Designing a nanobody against a Chryseobacterium DUF3887 domain-containing protein

Target sequence: MEFLKFLEKLKISDFAGARNILAERIKVSATDDVLKTLAGSIHLDKNIEIFMTGFQITDNGNQYPMVQFKYTDDISPPKEVISVLFDENGNILGIKPMKQLN

Starting nanobody, numbered sequentially like the target rather than by an antibody scheme: QVQLVESGGALVQPGGSLRLSCAASGFTFSISIMRWYRQAPGKEREWVAAISPKGDLTTYEDSVKGRFTISRDDARNTVYLQMNSLKPEDTAVYYCAAQRPPRGGGIPFSDDYEHWGQGTQVTVSS

Backbone model:
């Protein structure tokens, strides 16, 4: 799974390698500073599992496949999720760590 | 209020060149990701090129690599698309788009938080 490969690259601070996994059109958003901030905002030392799958409609009305991951040790309903959007070829279009309210 | 105004579209012969401009106002241009898209008649809008806020990363859709160059001028709040070796397949309305940086971390979805211009028509004659 491309997202697990992406996380492995972040774990070893291989930011160029992590960027190369992303879809071309979002690579410019994944500067080294952005990737460092993302690495600090998630728990790279924890296991994740699929929590939900579906589609997300973006602000511009486009619809993309989406997978939400949770940490395996996070109780239901999870307090933290990571939403990942994909293009038609399974390339990563976006990664959004989120805290659930309530 | 955010404005993006594209210009420079024209009718050209195959093999010709055009430079598109997109003048921006109403937002902090220097921290924005800028992208070009195009839409041919009867087709979905497709991404063409992107440039990072500092201008140090550029990316291109495969069919335009080596022919198109995206650049930015922060002093003029303007992004450019230099199009060389134009082909009839490049005929489309070209749009620029601006994306703000994410607030909560992460890598923003490519078309979340984007603002769009009105487009400029490029026609490459057969």
């Amino acid at each position: 799974m491309e997202f697990l490969k992406f996380l492995e690259k972040l774990k070893i601070s291989d930011f160029a390698g992590a960027r190369n996994i992303l879809a071309e059109r979002i690579k410019v958003s994944a500067t080294d500073d952005v990737l460092k901030t993302l690495a600090g905002s998630i728990h790279l030392d924890k296991n994740i599992e699929i929590f939900m799958t579906g589609f997300q409609i973006t602000d511009n009305g486009n619809q993309y496949p989406m997978v939400q991951f949770k940490y395996t040790d996070d109780i239901s309903p999870p307090k933290e999720v990571i939403s990942v959007l994909f293009d038609e070829n399974g390339n990563i279009l976006g990664i959004k760590p989120m805290k659930q309210l309530n | 209020q955010v404005q993006l105004v594209e210009s420079g579209g024209a009718l050209v012969q195959p093999g010709g060149s055009l430079r598109l401009s997109c003048a921006a106002s109403g937002f902090t241009f220097s921290i924005s990701i800028m992208r070009w898209y195009r839409q041919a008649p009867g087709k979905e809008r497709e991404w063409v090129a992107a440039i990072s806020p500092k201008g140090d990363l550029t990316t291109y859709e495969d069919s335009v690599k080596g022919r198109f160059t995206i650049s930015r001028d922060d002093a003029r709040n303007t992004v450019y698309l230099q199009m060389n070796s134009l082909k009839p397949e490049d005929t489309a309305v070209y749009y620029c788009a601006a994306q703000r940086p994410p607030r909560g971390g992460g890598i923003p979805f490519s078309d979340d938080y984007e603002h769009w211009g009105q487009g400029t028509q490029v026609t490459v004659s057969s």

All structures and changes in binding described here are computed predictions, not measurements.

1. Leu57, in the binder's CDR2 loop, rests against the target's Arg19, Val28 and Thr31. What does Leu57Phe do? Result: Predicted affinity is much lower, and the starting design remains the parent sequence, the best so far on which the next candidate is built. Phe57 loses Thr31, and binder Ser110 and Asp111 lose hydrogen bonds to target Arg25 and Thr58. A rigid ring may fit poorly enough here to shift the whole binder.

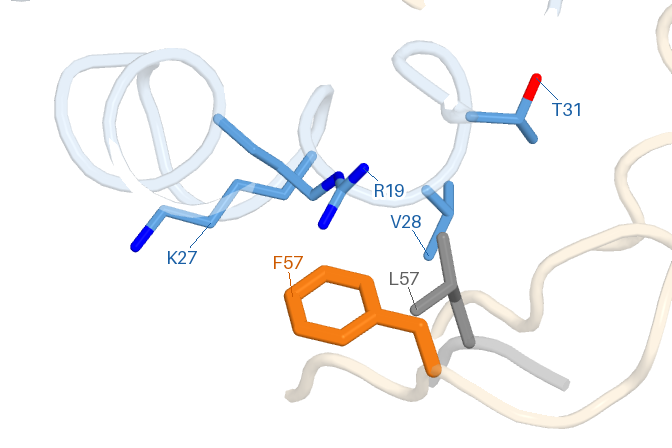
Leu57Phe, with the old side chain in gray, the new one in orange, and target Arg19, Lys27, Val28 and Thr31 in blue. Here and below, any dashes link polar atoms that lie close in one sampled model; the text counts only contacts that most of the models share.

2. Ile33 in CDR1 touches target Ser29, and Ser52 in CDR2 touches target Val28. How do Ile33Leu and Ser52Ala fare together? Result: The pair is predicted to be harmful and is dropped. Leu33 adds contact with Val28, but Ala52 only grazes the target, and binder Thr59 loses its hydrogen bond to the backbone of target Glu24. Leucine's different shape may displace CDR2, though this candidate cannot separate the mutations.

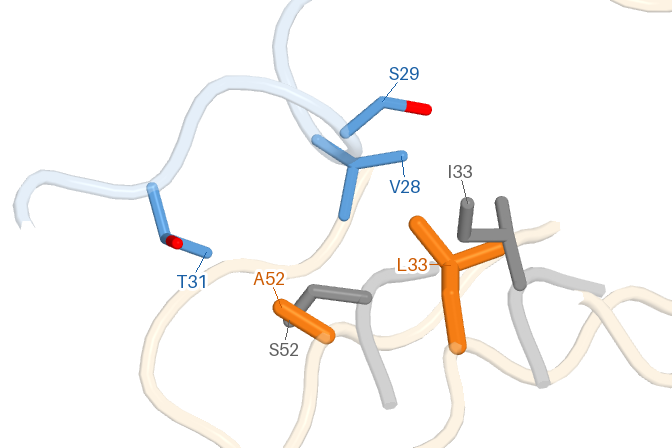
Ile33Leu and Ser52Ala beside target Val28, Ser29 and Thr31.

3. In CDR3, Ile107 sits among target Phe6, Leu22, Ala30 and Leu38, with a backbone hydrogen bond to Ile95. Binder Phe109 lies against target Gln56, Leu85, Gly94 and Lys96. What follows from Ile107Leu with Phe109His? Result: Predicted affinity is lower, so neither is kept. Leu107 retains the backbone bond but trades Phe6 and Leu38 for other neighbors, while His109 meets target Thr58, Leu85 and Leu93. Altered branching and a more polar ring could each weaken hydrophobic packing.

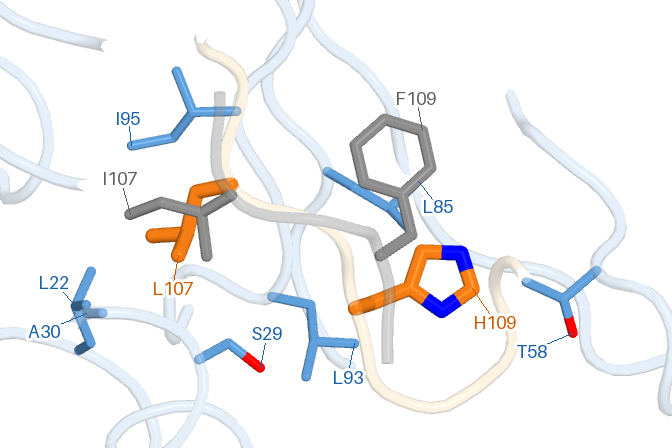
Ile107Leu and Phe109His with target Leu22, Ala30, Thr58, Leu85, Leu93 and Ile95.

4. What if Ile107Val alone shortens the side chain in that hydrophobic pocket? Result: The mutation is predicted to be harmful, and isoleucine stays. Val107 keeps target Ala30 and the backbone bond to Ile95 but no longer reaches Phe6, Leu22 or Leu38. The pocket appears to need both the length and the shape of isoleucine.

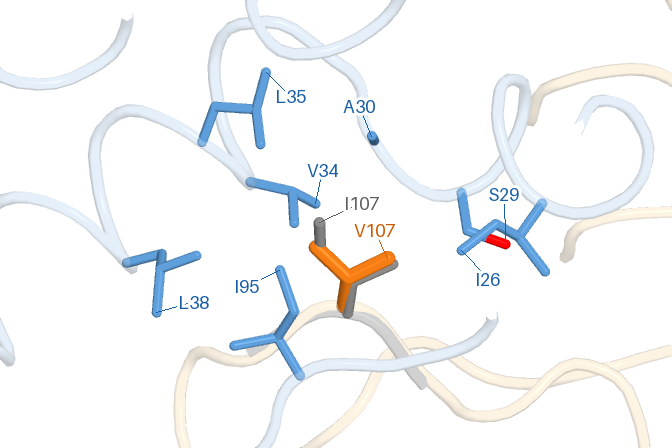
Ile107Val among target Ile26, Ala30, Leu35, Leu38 and Ile95.

5. Binder Ser52 and Leu57 both touch target Val28, and the leucine also meets Arg19 and Thr31. How does Ser52Ala with Leu57Tyr compare? Result: This candidate has lower predicted affinity and is set aside. Both residues still touch Val28, and Tyr57 hydrogen bonds to target Glu24, but it leaves Arg19 and Thr31. As with phenylalanine, a ring seems to suit this site less well than leucine.

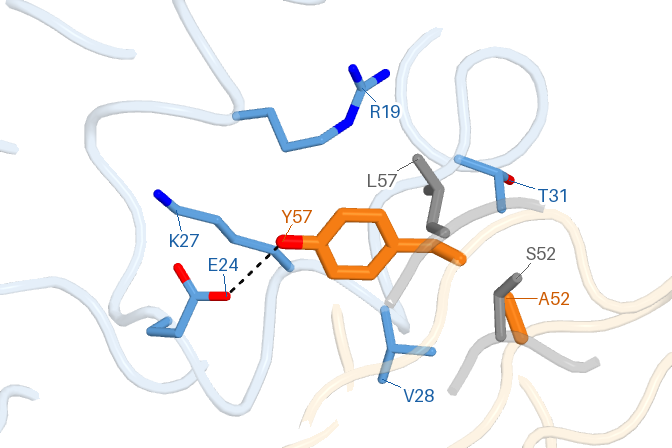
Leu57Tyr and Ser52Ala near target Arg19, Glu24, Lys27, Val28 and Thr31.

6. Binder Ile33 meets target Ser29, while binder Phe109 covers the target's strands around Gln56, Leu85 and Gly94. What is the effect of Ile33Val with Phe109Tyr? Result: Predicted affinity is higher, and this candidate becomes the parent sequence. Val33 touches target Val28 as well as Ser29, Tyr109 adds target Thr58, and binder Gln99 gains a hydrogen bond to Ser29. Valine may let the target helix settle closer while tyrosine extends the ring's reach, but neither can be credited alone.

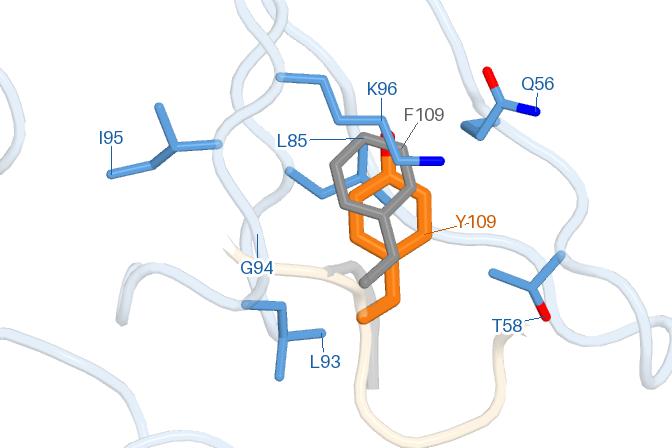
Phe109Tyr against target Gln56, Thr58, Leu85, Gly94 and Lys96.

7. Arg35 in CDR1 hydrogen bonds to target Ser29 and the backbone of Arg25. What happens with Arg35Gln? Result: Predicted affinity falls sharply, so arginine is retained. Gln35 makes no lasting contact, and binder Trp47 and Thr59 lose interactions with target Glu24. Glutamine is probably too short to replace arginine's hydrogen bonds, which may also steady its neighbors.

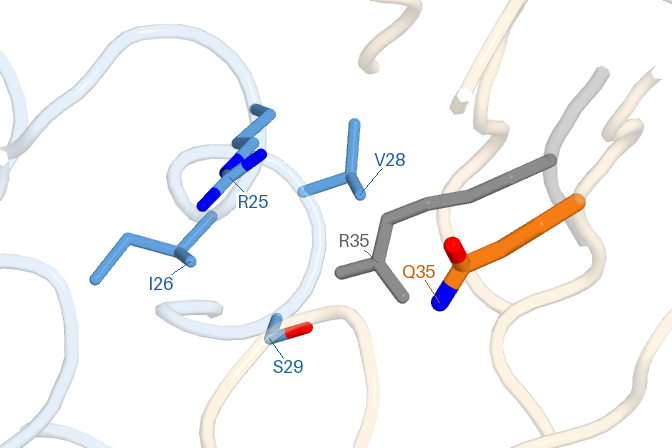
Arg35Gln facing target Arg25, Ile26, Val28 and Ser29.

8. Binder Val33 touches target Val28 and Ser29, and Asp111 in CDR3 hydrogen bonds to target Thr58, Asn60 and Asn62. What do Val33Phe and Asp111Glu do together? Result: They are predicted to be harmful and are not carried forward. Glu111 gains a hydrogen bond to target Tyr64 and loses the one to Asn60. Phe33 keeps valine's partners, but binder Ser52 leaves Val28. Crowding by the large ring is a plausible cause, though it is not isolated here.

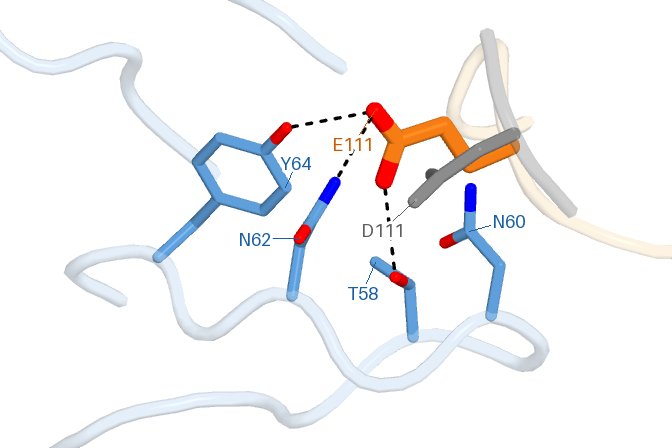
Asp111Glu with target Thr58, Asn60, Asn62 and Tyr64.

9. How does Val33Asp, which puts a charge against target Val28 and Ser29, affect the design? Result: Predicted affinity is far lower, and valine stays. Asp33 hydrogen bonds to Ser29, but binder Gln99 loses its own bond to that residue. The exchange probably cannot repay the cost of stripping water from a carboxylate beside hydrophobic Val28.

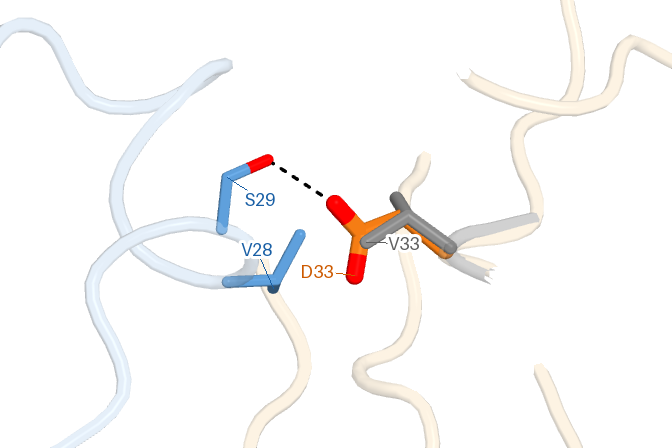
Val33Asp next to target Val28 and Ser29.

10. Ser110 in CDR3 lies against target Arg25 and hydrogen bonds to it. What does Ser110Arg bring? Result: It is predicted to be very harmful and is discarded. Arg110 leaves Arg25 and only brushes the target, while binder Asp111 loses its hydrogen bonds to target Thr58 and Asn62. Repulsion between the arginines likely displaces this stretch of CDR3.

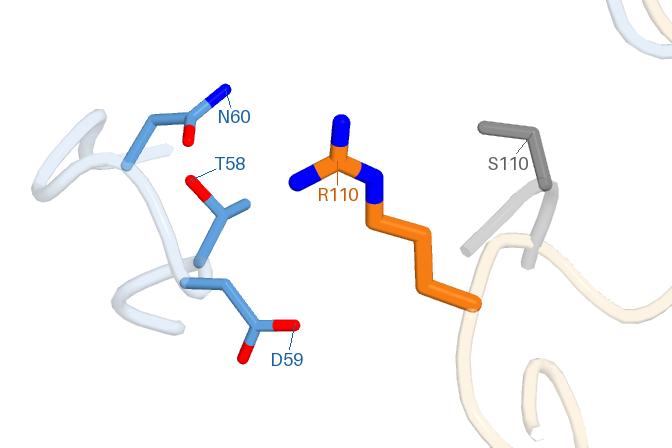
Ser110Arg near target Thr58, Asp59 and Asn60, with the old binder laid onto the new pose.

11. The binder's small Ser52 sits against target Val28. What is the outcome of Ser52Tyr? Result: Predicted affinity is much lower, leaving the parent sequence unchanged. The binder cannot be placed reliably on the target, so no contacts explain the loss. Lack of room for the ring is only a guess.

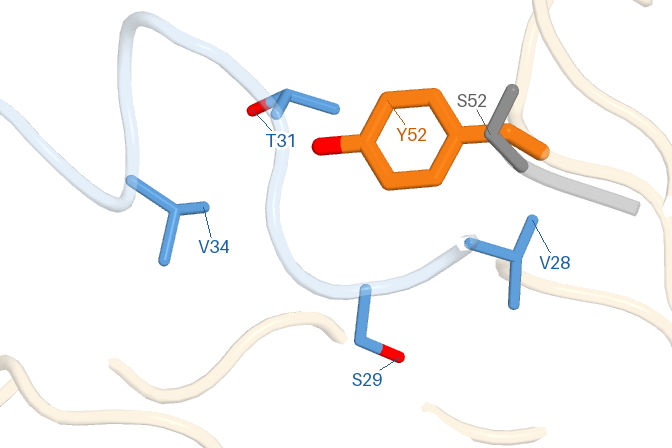
Ser52Tyr with target Val28, Ser29, Thr31 and Val34.

12. Binder Val33 contacts target Val28 and Ser29, and binder Ser110 bonds to target Arg25. How does Val33Ser with Ser110Tyr perform? Result: Predicted affinity is about the same, and the pair is not adopted. Ser33 makes only faint contact, whereas Tyr110 lies along Arg25 and forms a backbone hydrogen bond with target Leu93. A loss at one site may offset a gain at the other. Size alone seems not to explain the earlier result with Arg110.

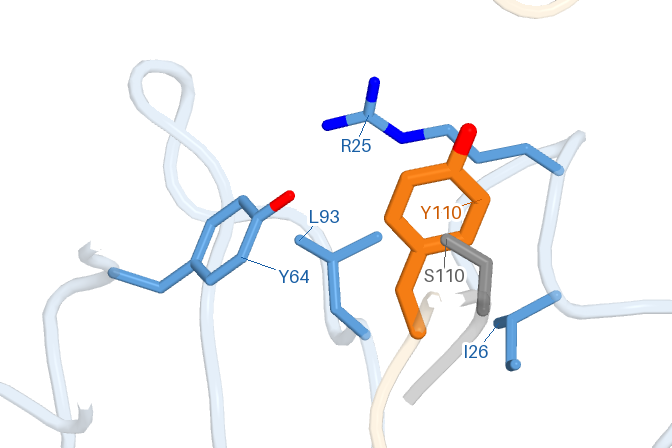
Ser110Tyr beside target Arg25, Ile26, Tyr64 and Leu93.

13. Thr59 in CDR2 bonds to the backbone of target Glu24 and touches Lys27, while binder Asp111 bonds to target Thr58, Asn60 and Asn62. What about Thr59Ile with Asp111Tyr? Result: The combination lowers predicted affinity and is dropped. Ile59 touches target Arg25 and Val28 but has no hydroxyl for the Glu24 bond, and Tyr111 merely skims target Asp59. Lost hydrogen bonds at either site could be responsible.

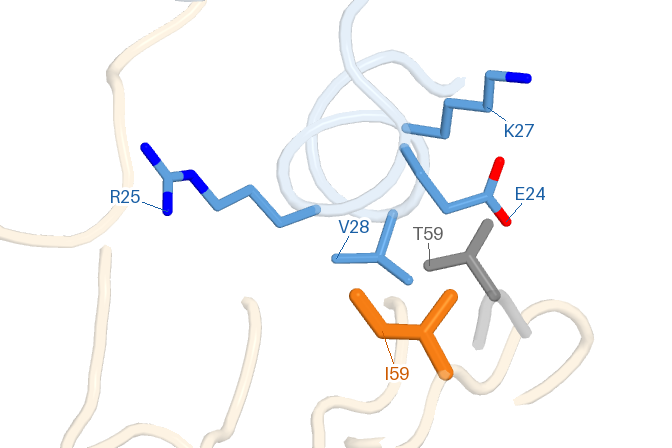
Thr59Ile near target Glu24, Arg25, Lys27 and Val28.

14. Binder Ser110 faces target Arg25, and its neighbor Asp111 engages target Thr58, Asn60 and Asn62. What comes of Ser110Asp with Asp111Glu? Result: The pair is predicted to be helpful, and both enter the parent sequence. Asp110 forms a salt bridge with Arg25, Glu111 hydrogen bonds to the same partners as before, and binder Asp112 no longer sits close to the like-charged target Asp59. Charge pairing is a likely contributor, consistent with the opposite result for Arg110, though glutamate's longer reach may also matter.

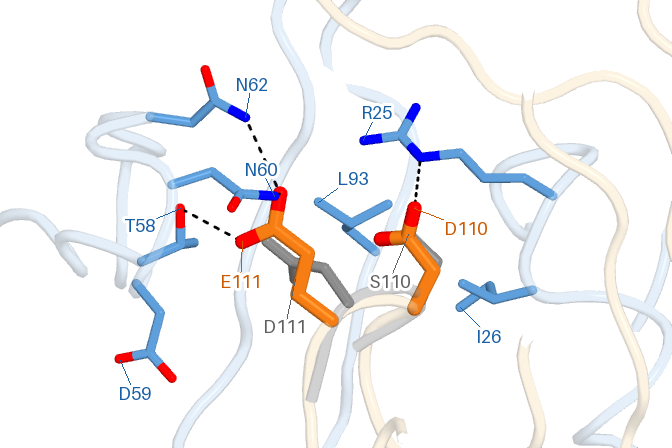
Ser110Asp and Asp111Glu with target Arg25, Thr58, Asp59, Asn60 and Asn62.

15. Binder Tyr109 now touches target Thr58, Leu85 and Leu93, and binder Glu111 bonds to target Thr58, Asn60 and Asn62. What if Tyr109Phe and Glu111Asp restore the starting residues? Result: Predicted affinity is lower, so tyrosine and glutamate remain. Phe109 exchanges Thr58 and Leu93 for target Gln56 and Gly94, and Asp111 lacks the bond to Asn60. At least one of the longer side chains therefore seems useful alongside Asp110.

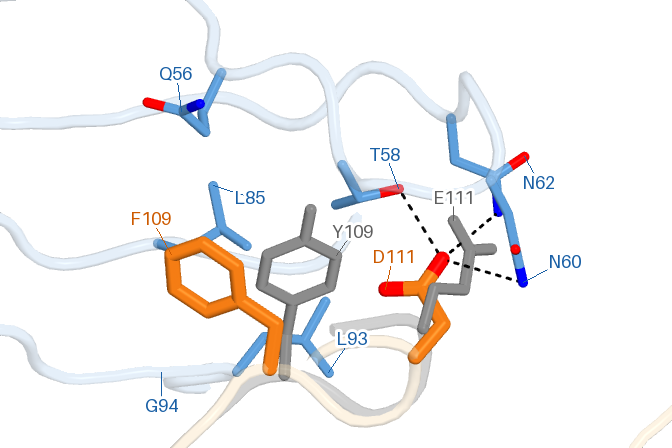
Tyr109Phe and Glu111Asp against target Gln56, Thr58, Asn60, Asn62, Leu85 and Leu93.

16. Gly105 in CDR3 makes only glancing contact with target Pro97. How does Gly105Pro change things? Result: Predicted affinity is higher, and proline joins the parent sequence. Pro105 rests against Ser41 in a target helix, although a salt bridge between binder Lys54 and target Asp33 disappears. Besides adding contact, proline restricts the backbone and may reduce the cost of ordering the loop on binding.

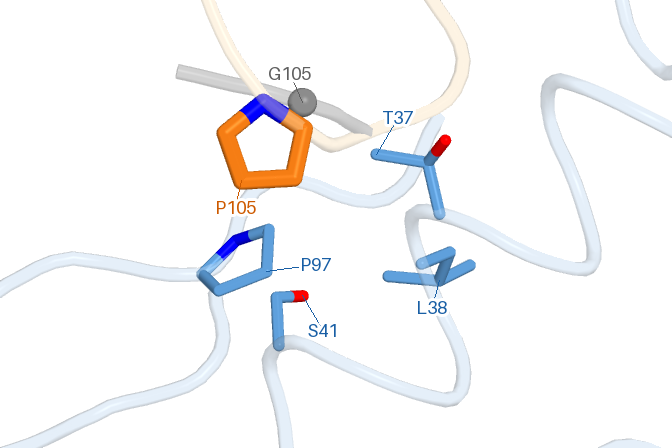
Gly105Pro near target Thr37, Leu38, Ser41 and Pro97.

17. Binder Val33 meets target Val28 and Ser29, and binder Tyr109 covers target Thr58, Leu85 and Leu93. What do Val33Thr and Tyr109Gln do? Result: Together they are predicted to be harmful, and neither is kept. Thr33 hydrogen bonds to Ser29 but loses Val28, while Gln109 loses Thr58. Either polar replacement may give up more in packing than it returns.

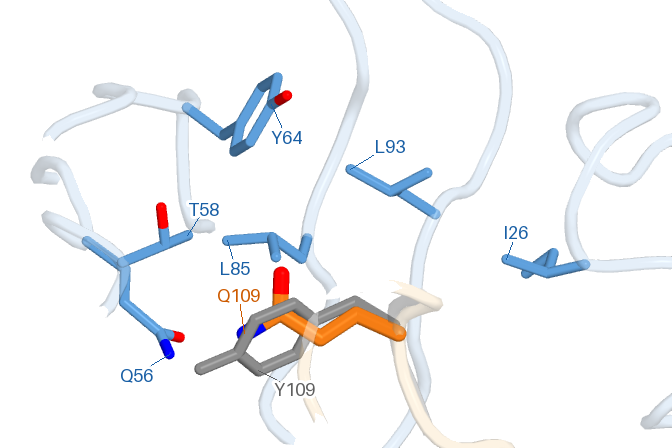
Tyr109Gln among target Gln56, Thr58, Tyr64, Leu85 and Leu93.

18. Binder Ser52 still touches target Val28. What does Ser52Ala do by itself? Result: It is predicted to be harmless but brings no clear gain, so serine stays. Ala52 keeps the Val28 contact, suggesting that the hydroxyl is dispensable. This points toward Ile33Leu and Leu57Tyr as the liabilities in candidates 2 and 5, although those had a different parent sequence.

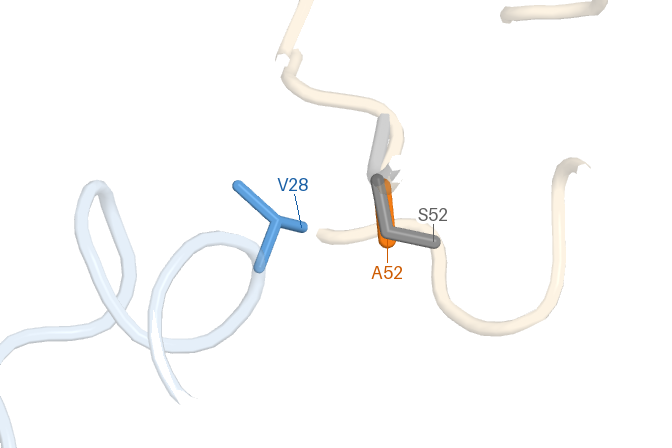
Ser52Ala against target Val28.

19. In CDR2, Ser52 adjoins target Val28, and Lys54 now has no persistent partner on the target. How does Ser52Arg with Lys54Gln fare? Result: Predicted affinity is lower, and the pair is set aside. Arg52 keeps Val28 but comes close to target Arg19, which loses contact with binder Leu57, while Gln54 remains unengaged. Repulsion and bulk at position 52 are the likelier causes, though an effect of Lys54Gln cannot be excluded.

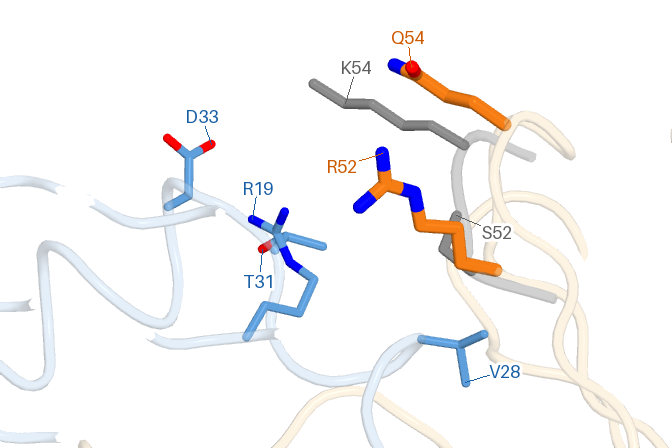
Ser52Arg and Lys54Gln with target Arg19, Val28, Thr31 and Asp33.

The best design overall is candidate 16, which carries Ile33Val, Gly105Pro, Phe109Tyr, Ser110Asp and Asp111Glu. Its predicted affinity is much higher than that of the starting nanobody, and its interface is modelled with confidence.

Final sequence: QVQLVESGGALVQPGGSLRLSCAASGFTFSISVMRWYRQAPGKEREWVAAISPKGDLTTYEDSVKGRFTISRDDARNTVYLQMNSLKPEDTAVYYCAAQRPPRGPGIPYDEDYEHWGQGTQVTVSS

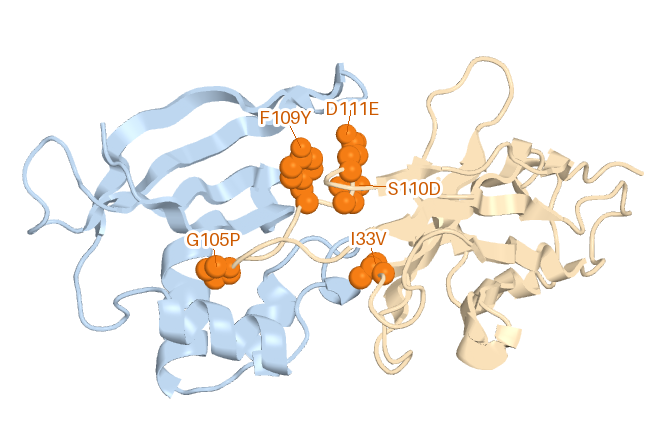
The whole final complex, with the target in pale blue, the binder in pale orange and the side chains that differ from the start as orange spheres.

Against this target, the predictions favor a CDR3 that combines hydrophobic anchors with acidic side chains. Binder Ile107 fills the pocket of target Phe6, Leu22, Ala30 and Leu38, and binder Tyr109 lays an aromatic ring across target Thr58, Leu85 and Leu93. Proline is favored at binder position 105, aspartate at 110 opposite target Arg25, and glutamate at 111 for hydrogen bonds to target Thr58 and Asn62. Of the retained mutations, only Gly105Pro shows its predicted benefit in isolation.

Around the target's Glu24 to Ser29 stretch, the predictions favor a compact nonpolar valine at binder position 33, a long hydrogen-bonding arginine at 35, a small serine or alanine at 52, leucine at 57 and threonine at 59. They disfavor aromatic rings at 52 or 57, a negative charge and probably extra bulk at 33, shorter side chains at 35 or 107, and positive charges facing target Arg25 or, less certainly, Arg19.